# A nanobody against an AraC-type domain protein

The target is a metagenomic protein containing an AraC-type arabinose-binding/dimerisation domain.

Target sequence: MKPFRSFARFQIRWKEALGRPECPYLYRWTFLFFGYSIRLHHWLKSDDRRCFHDHSSSLISIILRGHYINVTPTGRHHVKAGSIWRAKAESRHYLDIPKGGAWTLLFFGRPYRKWCFWVDGHRRMRPLKYFHKYGIIQDENYQ

Starting nanobody, numbered sequentially: DVQLQASGGGSVQAGGSLRLSCVASQNLFYNYILGWYRQVPGSQRERVALIYQDDEDYAGSVEGRFTISRDNAKNSIYLQMNNLKPEDSAVYYCRAQDYGVYWGQGTQVTVSS

Predicted complex (target, then binder):
Amino acid sequence: MKPFRSFARFQIRWKEALGRPECPYLYRWTFLFFGYSIRLHHWLKSDDRRCFHDHSSSLISIILRGHYINVTPTGRHHVKAGSIWRAKAESRHYLDIPKGGAWTLLFFGRPYRKWCFWVDGHRRMRPLKYFHKYGIIQDENYQ
Amino acid sequence: DVQLQASGGGSVQAGGSLRLSCVASQNLFYNYILGWYRQVPGSQRERVALIYQDDEDYAGSVEGRFTISRDNAKNSIYLQMNNLKPEDSAVYYCRAQDYGVYWGQGTQVTVSS
């Protein structure tokens, strides 16, 4: 049983490193409360750029520092500090993070679905299955 | 390099339970696929259970009986094995995967009728 699926009153997750221990692509601070979450992200490297992904809830993102490219099926969108954007959980994207990284503050609603990668543009695949099949290639995304 | 050390194997009668543990030499982040495989002599290692972030995957033969879990503070994963059957007898290996694949040494599980 995973603690953050219980919708407990609150939990704090402090500076989780996502990716390899020696070269994480993201540091994350999370405050969970009644299923909602506020997350501070320090992006160091891009998302997996092989496929778009979606989310478990709708979200609001505020770019605090730096900039990045939000890549969606409709194109590449440059996002800079001070920008605010919203996405439905079903929206598909990945972030292309330039050198220098970015800081973002995110507000997530309560999870109501499981997020997936979109393979072949229309087939959803859970992250475990995706990475088990195709590998984790985050190191190759950095230049 | 990630080094993995498995423990917790042993002998039990059918219907019994065991808990396997695997300790990593460094912090396991949510971006590792972690899991357990097993092998009987003369066969290939087969997947038992995998965990990645909040997602779990089980082989059909163990679903409902085995539970994988992780404790990042202890650099550890666990396999809780309940209602054990003789066909569960095998050497169990823990495995971690990021870009590379890392195996622990095996721990023997023997289930008698």

All structures and binding effects described here came from computational prediction, not measurement.

## Trial 1: Y52E and D54Y

With Y52E and D54Y in CDR2, the binder was predicted to be looser than the starting design, which remained the best design so far. Binder Y52 had rested against P127, L128 and F131 in a target helix, while binder D54 had no lasting contact. The variant could not be placed reliably on the target. Glutamate is a poor substitute for an aromatic ring on such a nonpolar surface, although the effects of the two substitutions could not be separated.

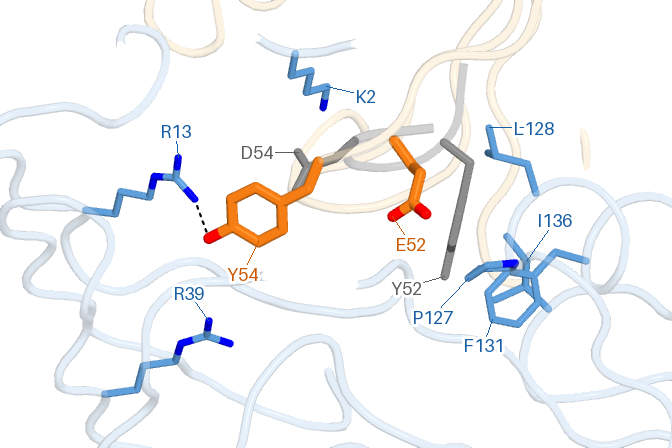
Y52E and D54Y near target P127, L128 and F131, with old side chains in gray, new ones in orange and target residues in blue. The close-ups each come from a single predicted structure, whose polar contacts are dashed; some don't hold up in repeat predictions, and the text doesn't count them.

## Trial 2: N31S

When N31S was applied in CDR1, modelled binding persisted essentially unchanged, and the substitution was not kept. The asparagine had lain against target L18 and G19. Serine lost L18 but hydrogen-bonded to the backbone of G19, and binder I33 picked up target L128. These small gains and losses may have cancelled.

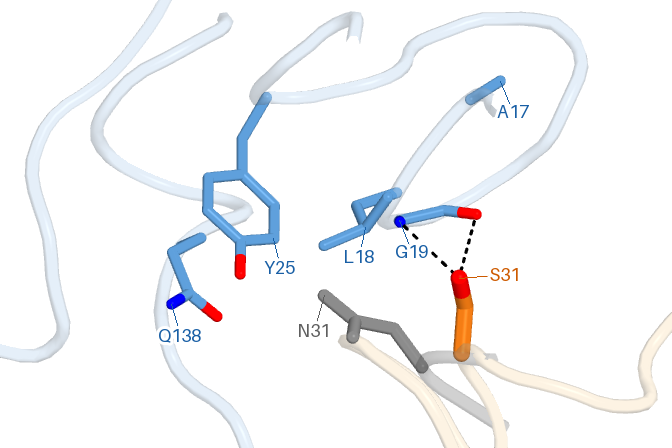
N31S beside target A17, L18 and G19.

## Trial 3: D55S

The predicted affinity for D55S, in CDR2, declined from that of the best design so far. The aspartate had touched target R126 and L128 and formed a salt bridge with R126. With serine, no dependable binding arrangement emerged. A hydroxyl can hydrogen-bond but cannot balance the charge of arginine, which suggested that the ion pair helped anchor the loop.

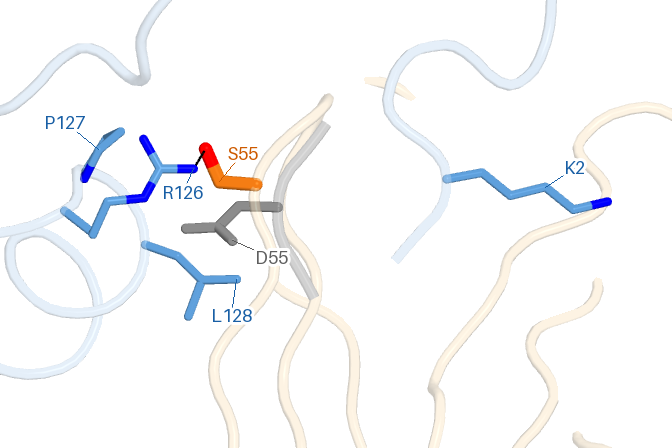
D55S beside target R126, P127 and L128.

## Trial 4: D55F

D55F was also expected to give a looser binder than the best design so far. Phenylalanine offered a large nonpolar face that might have suited target L128, but it removed the carboxylate that paired with target R126, and the position of the binder became uncertain. Since a small polar residue and a large aromatic one both fared worse, the missing charge was the simplest explanation.

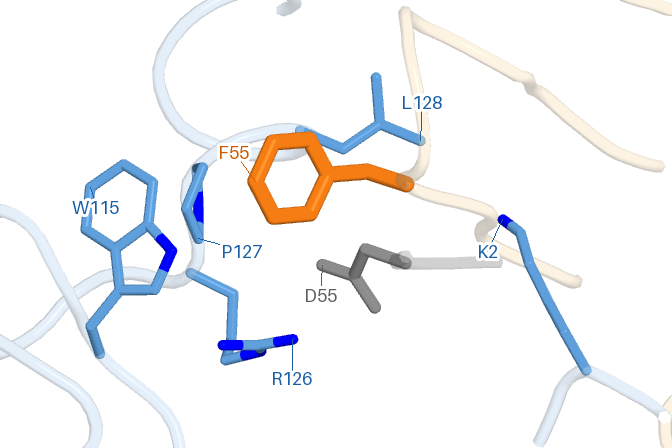
D55F with target W115, R126, P127 and L128.

## Trial 5: D55F and D57R

When D55F and D57R were applied together, binding was predicted to weaken, and the pair was discarded. Binder D57, also in CDR2, had lain against target L128. The variant lacked the salt bridge from position 55 and brought a positive charge toward target R126 and K129, and it yielded no trustworthy complex. Because D55F was unfavorable alone, the arginine's own effect remained unknown.

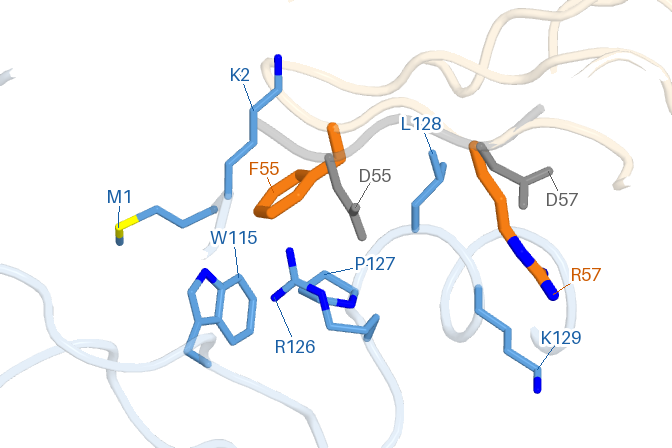
D55F and D57R near target R126, L128 and K129.

## Trial 6: F29N

The computed affinity for F29N, in CDR1, showed no real departure from the best design so far, so phenylalanine stayed. Neither side chain touched the target consistently. In this pose, exchanging an aromatic ring for a small amide apparently had little to act on.

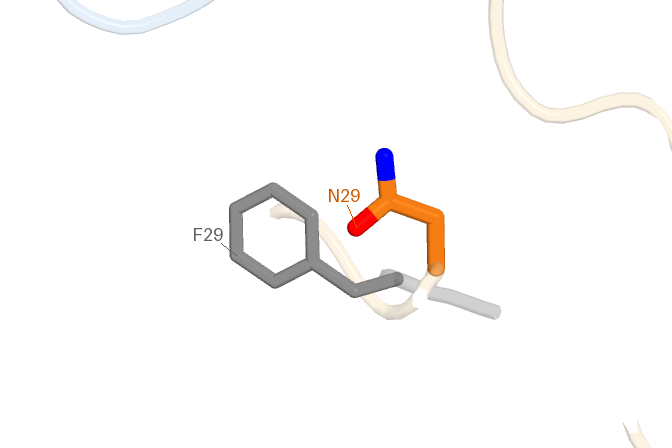
F29N, with the old binder laid onto the new pose and no target residue close enough to draw.

## Trial 7: Y32M and D55G

Y32M with D55G was modelled as a looser binder than the best design so far. Binder Y32, in CDR1, had leaned against target P21, a common pairing of aromatic and proline rings. Methionine removed that ring, glycine removed the salt bridge to target R126, and the variant's placement was unreliable. The result matched the other losses of D55, though Y32M may also have contributed.

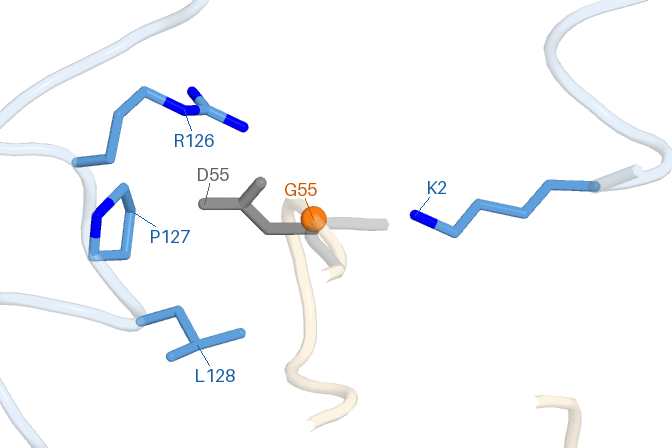
D55G near target R126, P127 and L128, with the variant laid onto the earlier design's pose.

## Trial 8: I33Y and D54L

When I33Y and D54L were applied, the hold on the target was expected to weaken, and neither was kept. Binder I33, in CDR1, had nestled against target F131 and H132, whereas binder D54 had no regular partner. No convincing complex was found for the variant. Tyrosine may have been too bulky for the space beside F131, but the leucine could also have been responsible.

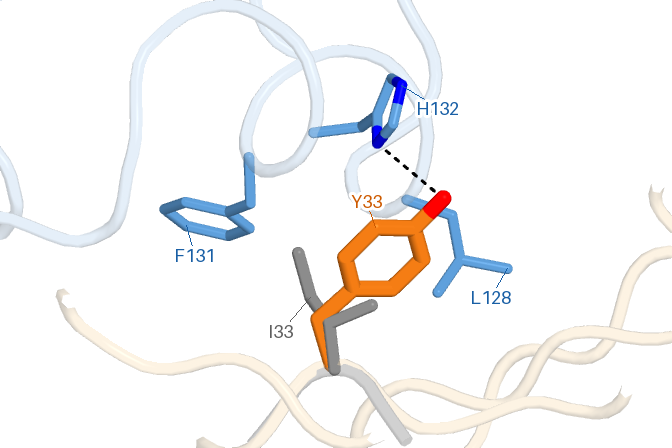
I33Y beside target L128, F131 and H132.

## Trial 9: L34M and G100N

The predicted affinity for L34M in CDR1 with G100N in CDR3 was an improvement, and this variant became the best design so far. Neither position made persistent contact with the target before or after, and binder D55 lost some close packing against target R126. The contacts therefore did not explain the gain. An indirect effect on loop shape was possible, but neither substitution could be credited individually.

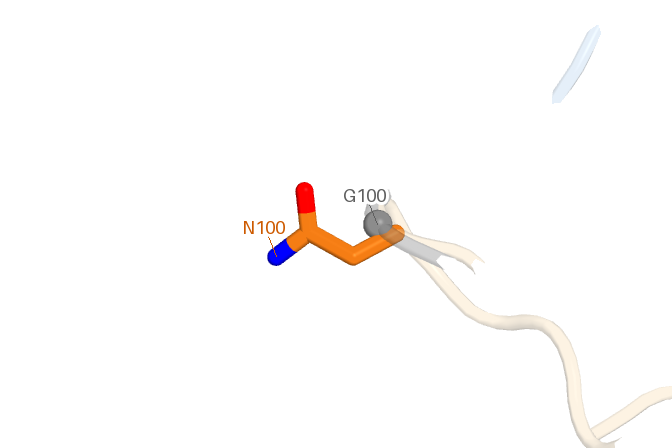
G100N, with no target residue close enough to draw.

## Trial 10: N31Y and Q97G

N31Y in CDR1 with Q97G in CDR3 was predicted to bind more tightly than the best design so far, and both were carried forward. In the preceding design, binder N31 had touched target L18 and G19 and hydrogen-bonded to the backbone of A17 and G19. Tyrosine instead spread across the target's strand residues E16, L18 and R28, hydrogen-bonding to R28. Binder Q97 had bonded to the backbone of target F131, a link that glycine gave up.

The pose shifted. Binder D54 gained a salt bridge and a backbone hydrogen bond with target R126, and binder D55 settled against that arginine again. Binder Y30 lost its contact with target E16, while binder I33 and Y37 lost theirs with target H132. The benefit may have come from this resettling as a whole, particularly the closer engagement of R126.

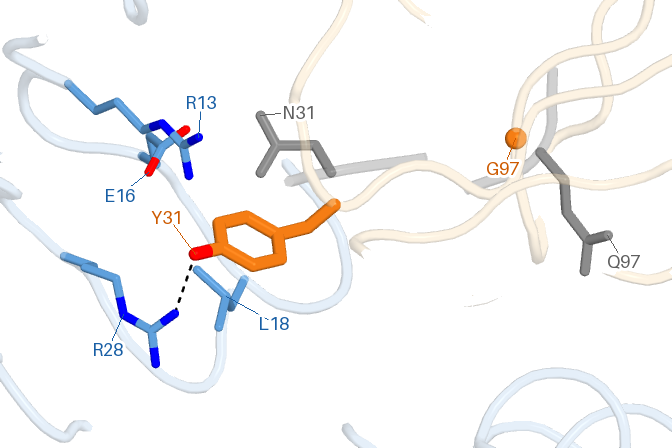
N31Y and Q97G, with target R13, E16, L18 and R28 drawn and the old binder laid onto the new pose.

## Trial 11: F29N

When F29N was applied to this new background, binding was predicted to strengthen, making it the best design so far. Phenylalanine had still lacked a stable contact, but asparagine now hydrogen-bonded to the backbone of target A17. The pose moved again, and binder Y30 gained a backbone hydrogen bond with target E16.

The same substitution had made no appreciable difference in trial 6. The intervening changes had probably brought CDR1 to where an amide could reach the exposed backbone of the target strand.

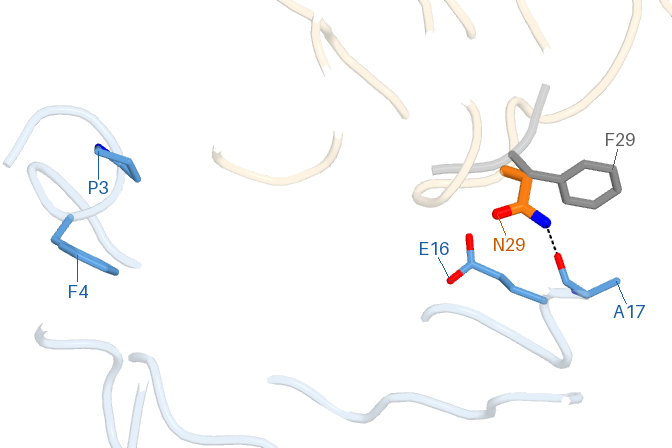
F29N beside target E16 and A17.

## Trial 12: N29Y and Y31N

The computed affinity for N29Y with Y31N fell below that of the best design so far, and the pair was set aside. Tyrosine at binder position 29 lay against target E16 and A17 but lacked the hydrogen bond to the A17 backbone. Asparagine at position 31 kept only target L18, losing E16 and R28. Either loss could have accounted for the decline.

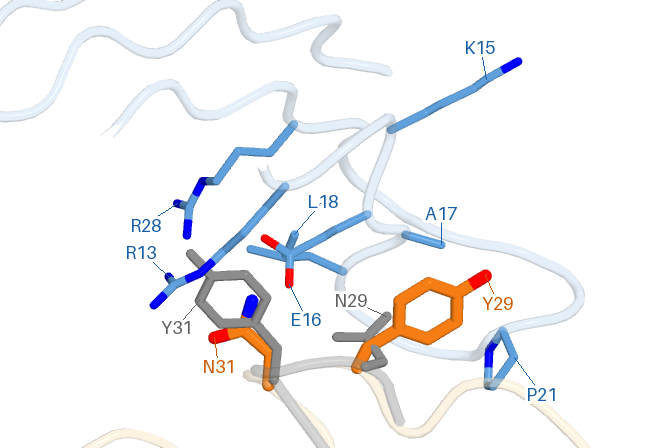
N29Y and Y31N near target E16, A17, L18 and R28.

## Trial 13: Y31N

Y31N alone was expected to be on par with the best design so far, which kept its tyrosine. Asparagine gave up target R28 but still touched L18 and formed a hydrogen bond with E16, while binder I33 gained contact with target I136. Tyrosine was thus not essential at position 31. This pointed to N29Y, alone or in combination, as the likelier cause of the decline in trial 12.

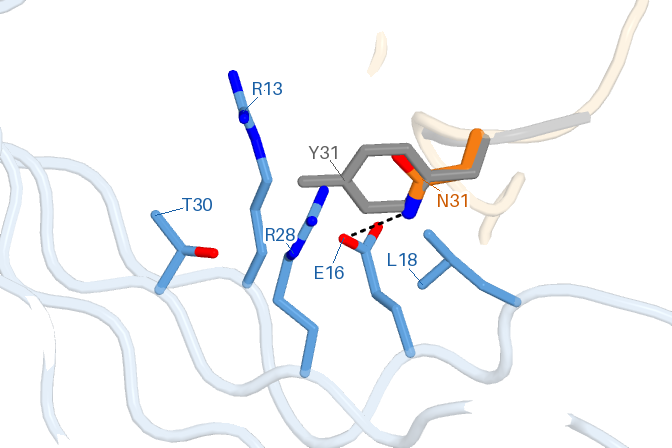
Y31N among target E16, L18 and R28.

## Trial 14: N29T

When N29T was applied, modelled binding weakened sharply, and asparagine was retained. Threonine lost the hydrogen bond to the target A17 backbone and found no replacement. The pose shifted, breaking the backbone bond between binder Y30 and target E16 and separating binder Y99 from target I136. Polarity alone seemed insufficient, as the shorter, branched threonine probably could not match the reach and geometry of the amide.

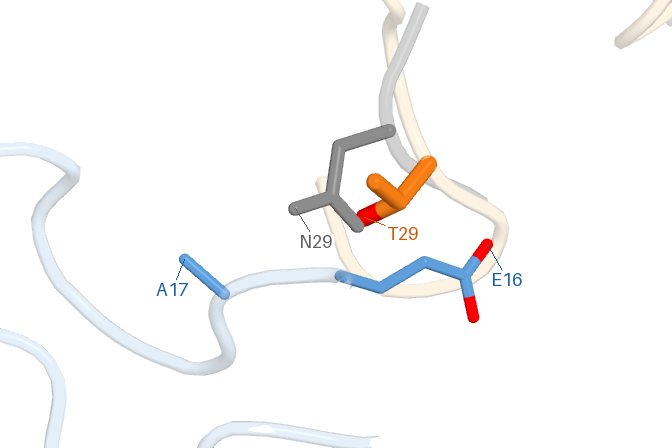
N29T beside target E16 and A17.

## Trial 15: N29F and I33F

The predicted affinity for N29F with I33F showed a large decline from the best design so far, and both were dropped. Phenylalanine at binder position 29 lost the bond to target A17. At position 33, it kept the isoleucine's contacts with target L128 and F131 and added I136.

In the altered pose, binder Y32 met target P21 and binder D98 formed a salt bridge with target R20, but binder Y52 left target W115 and binder Y99 left target G19. The new contacts evidently did not compensate. Losing N29 was a plausible cause, though the added bulk at position 33 may have shared the blame.

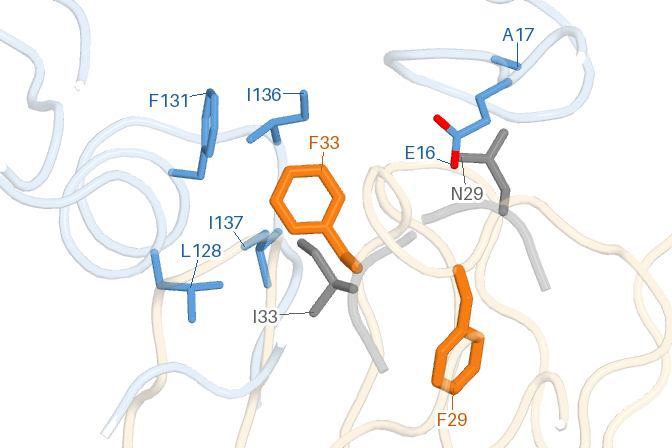
N29F and I33F with target E16, A17, L128, F131 and I136.

## Trial 16: Y30F

Y30F, in CDR1, was predicted to bind about as tightly as the best design so far and was not adopted. Both rings rested against target R13, and both residues kept the backbone hydrogen bond with target E16. The tyrosine hydroxyl appeared dispensable, since neither interaction required it.

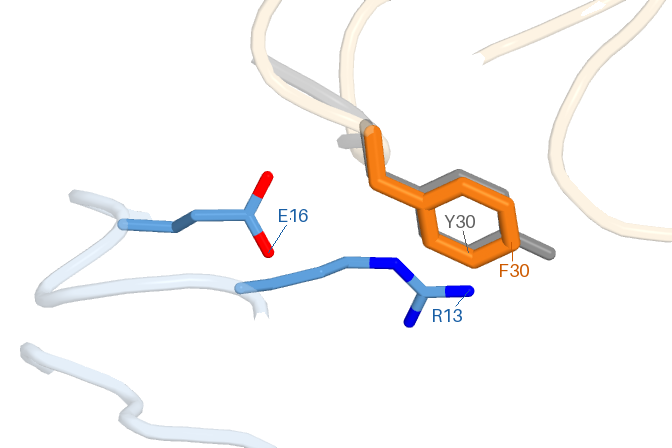
Y30F beside target R13 and E16.

## Trial 17: D98N

When D98N was applied in CDR3, binding was computed to strengthen, and the substitution was kept. Aspartate and asparagine both lay against target I136, and binder I33 now reached I136 too. A neutral amide is less costly than a carboxylate to shield from water beside a hydrophobic side chain, which may explain the gain. The added I33 contact was a less convincing reason, having appeared in trial 13 without net benefit.

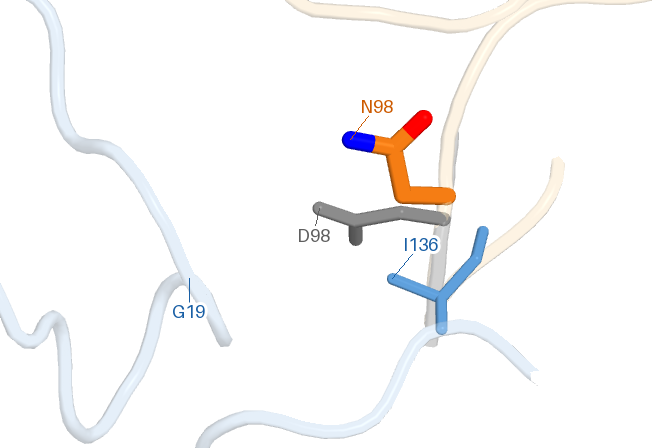
D98N near target G19 and I136.

## The final design and what the target favors

The best design overall came from trial 17 and carried F29N, N31Y, L34M, Q97G, D98N and G100N. It was predicted to bind far better than the starting design, with a confidently modelled interface.

Final sequence: DVQLQASGGGSVQAGGSLRLSCVASQNLNYYYIMGWYRQVPGSQRERVALIYQDDEDYAGSVEGRFTISRDNAKNSIYLQMNNLKPEDSAVYYCRAGNYNVYWGQGTQVTVSS

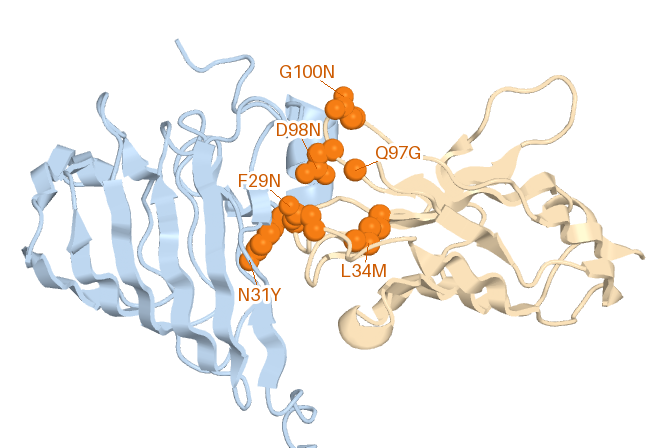
The whole final complex, with the target in pale blue, the binder in pale orange and side chains that differ from the start as orange spheres.

Along the target strand bearing E16 and A17, the predictions favored hydrogen bonds from CDR1. Once the loop was suitably placed, binder position 29 did best with asparagine, and variants carrying threonine, tyrosine or phenylalanine there fared worse. Position 30 accepted either tyrosine or phenylalanine against target R13, and position 31 either tyrosine or asparagine beside target L18.

At target R126, the predictions favored acidic side chains in CDR2. Binder D55 was the best-supported anchor, and D54 joined it in the later poses. The nearby nonpolar surface of target W115, P127, L128 and F131 was covered by binder Y52, helped by I33 and L50 at L128 and by a hydrogen bond from Q53 to W115. Beside target I136, neutral N98 was preferred to aspartate, with binder Y99 spanning target G19, R20 and I136.

The predictions argued most clearly against removing the charge at binder position 55 or the amide at position 29. A charge at position 52 and a larger ring at position 33 also looked unfavorable, although these were tested only alongside other substitutions.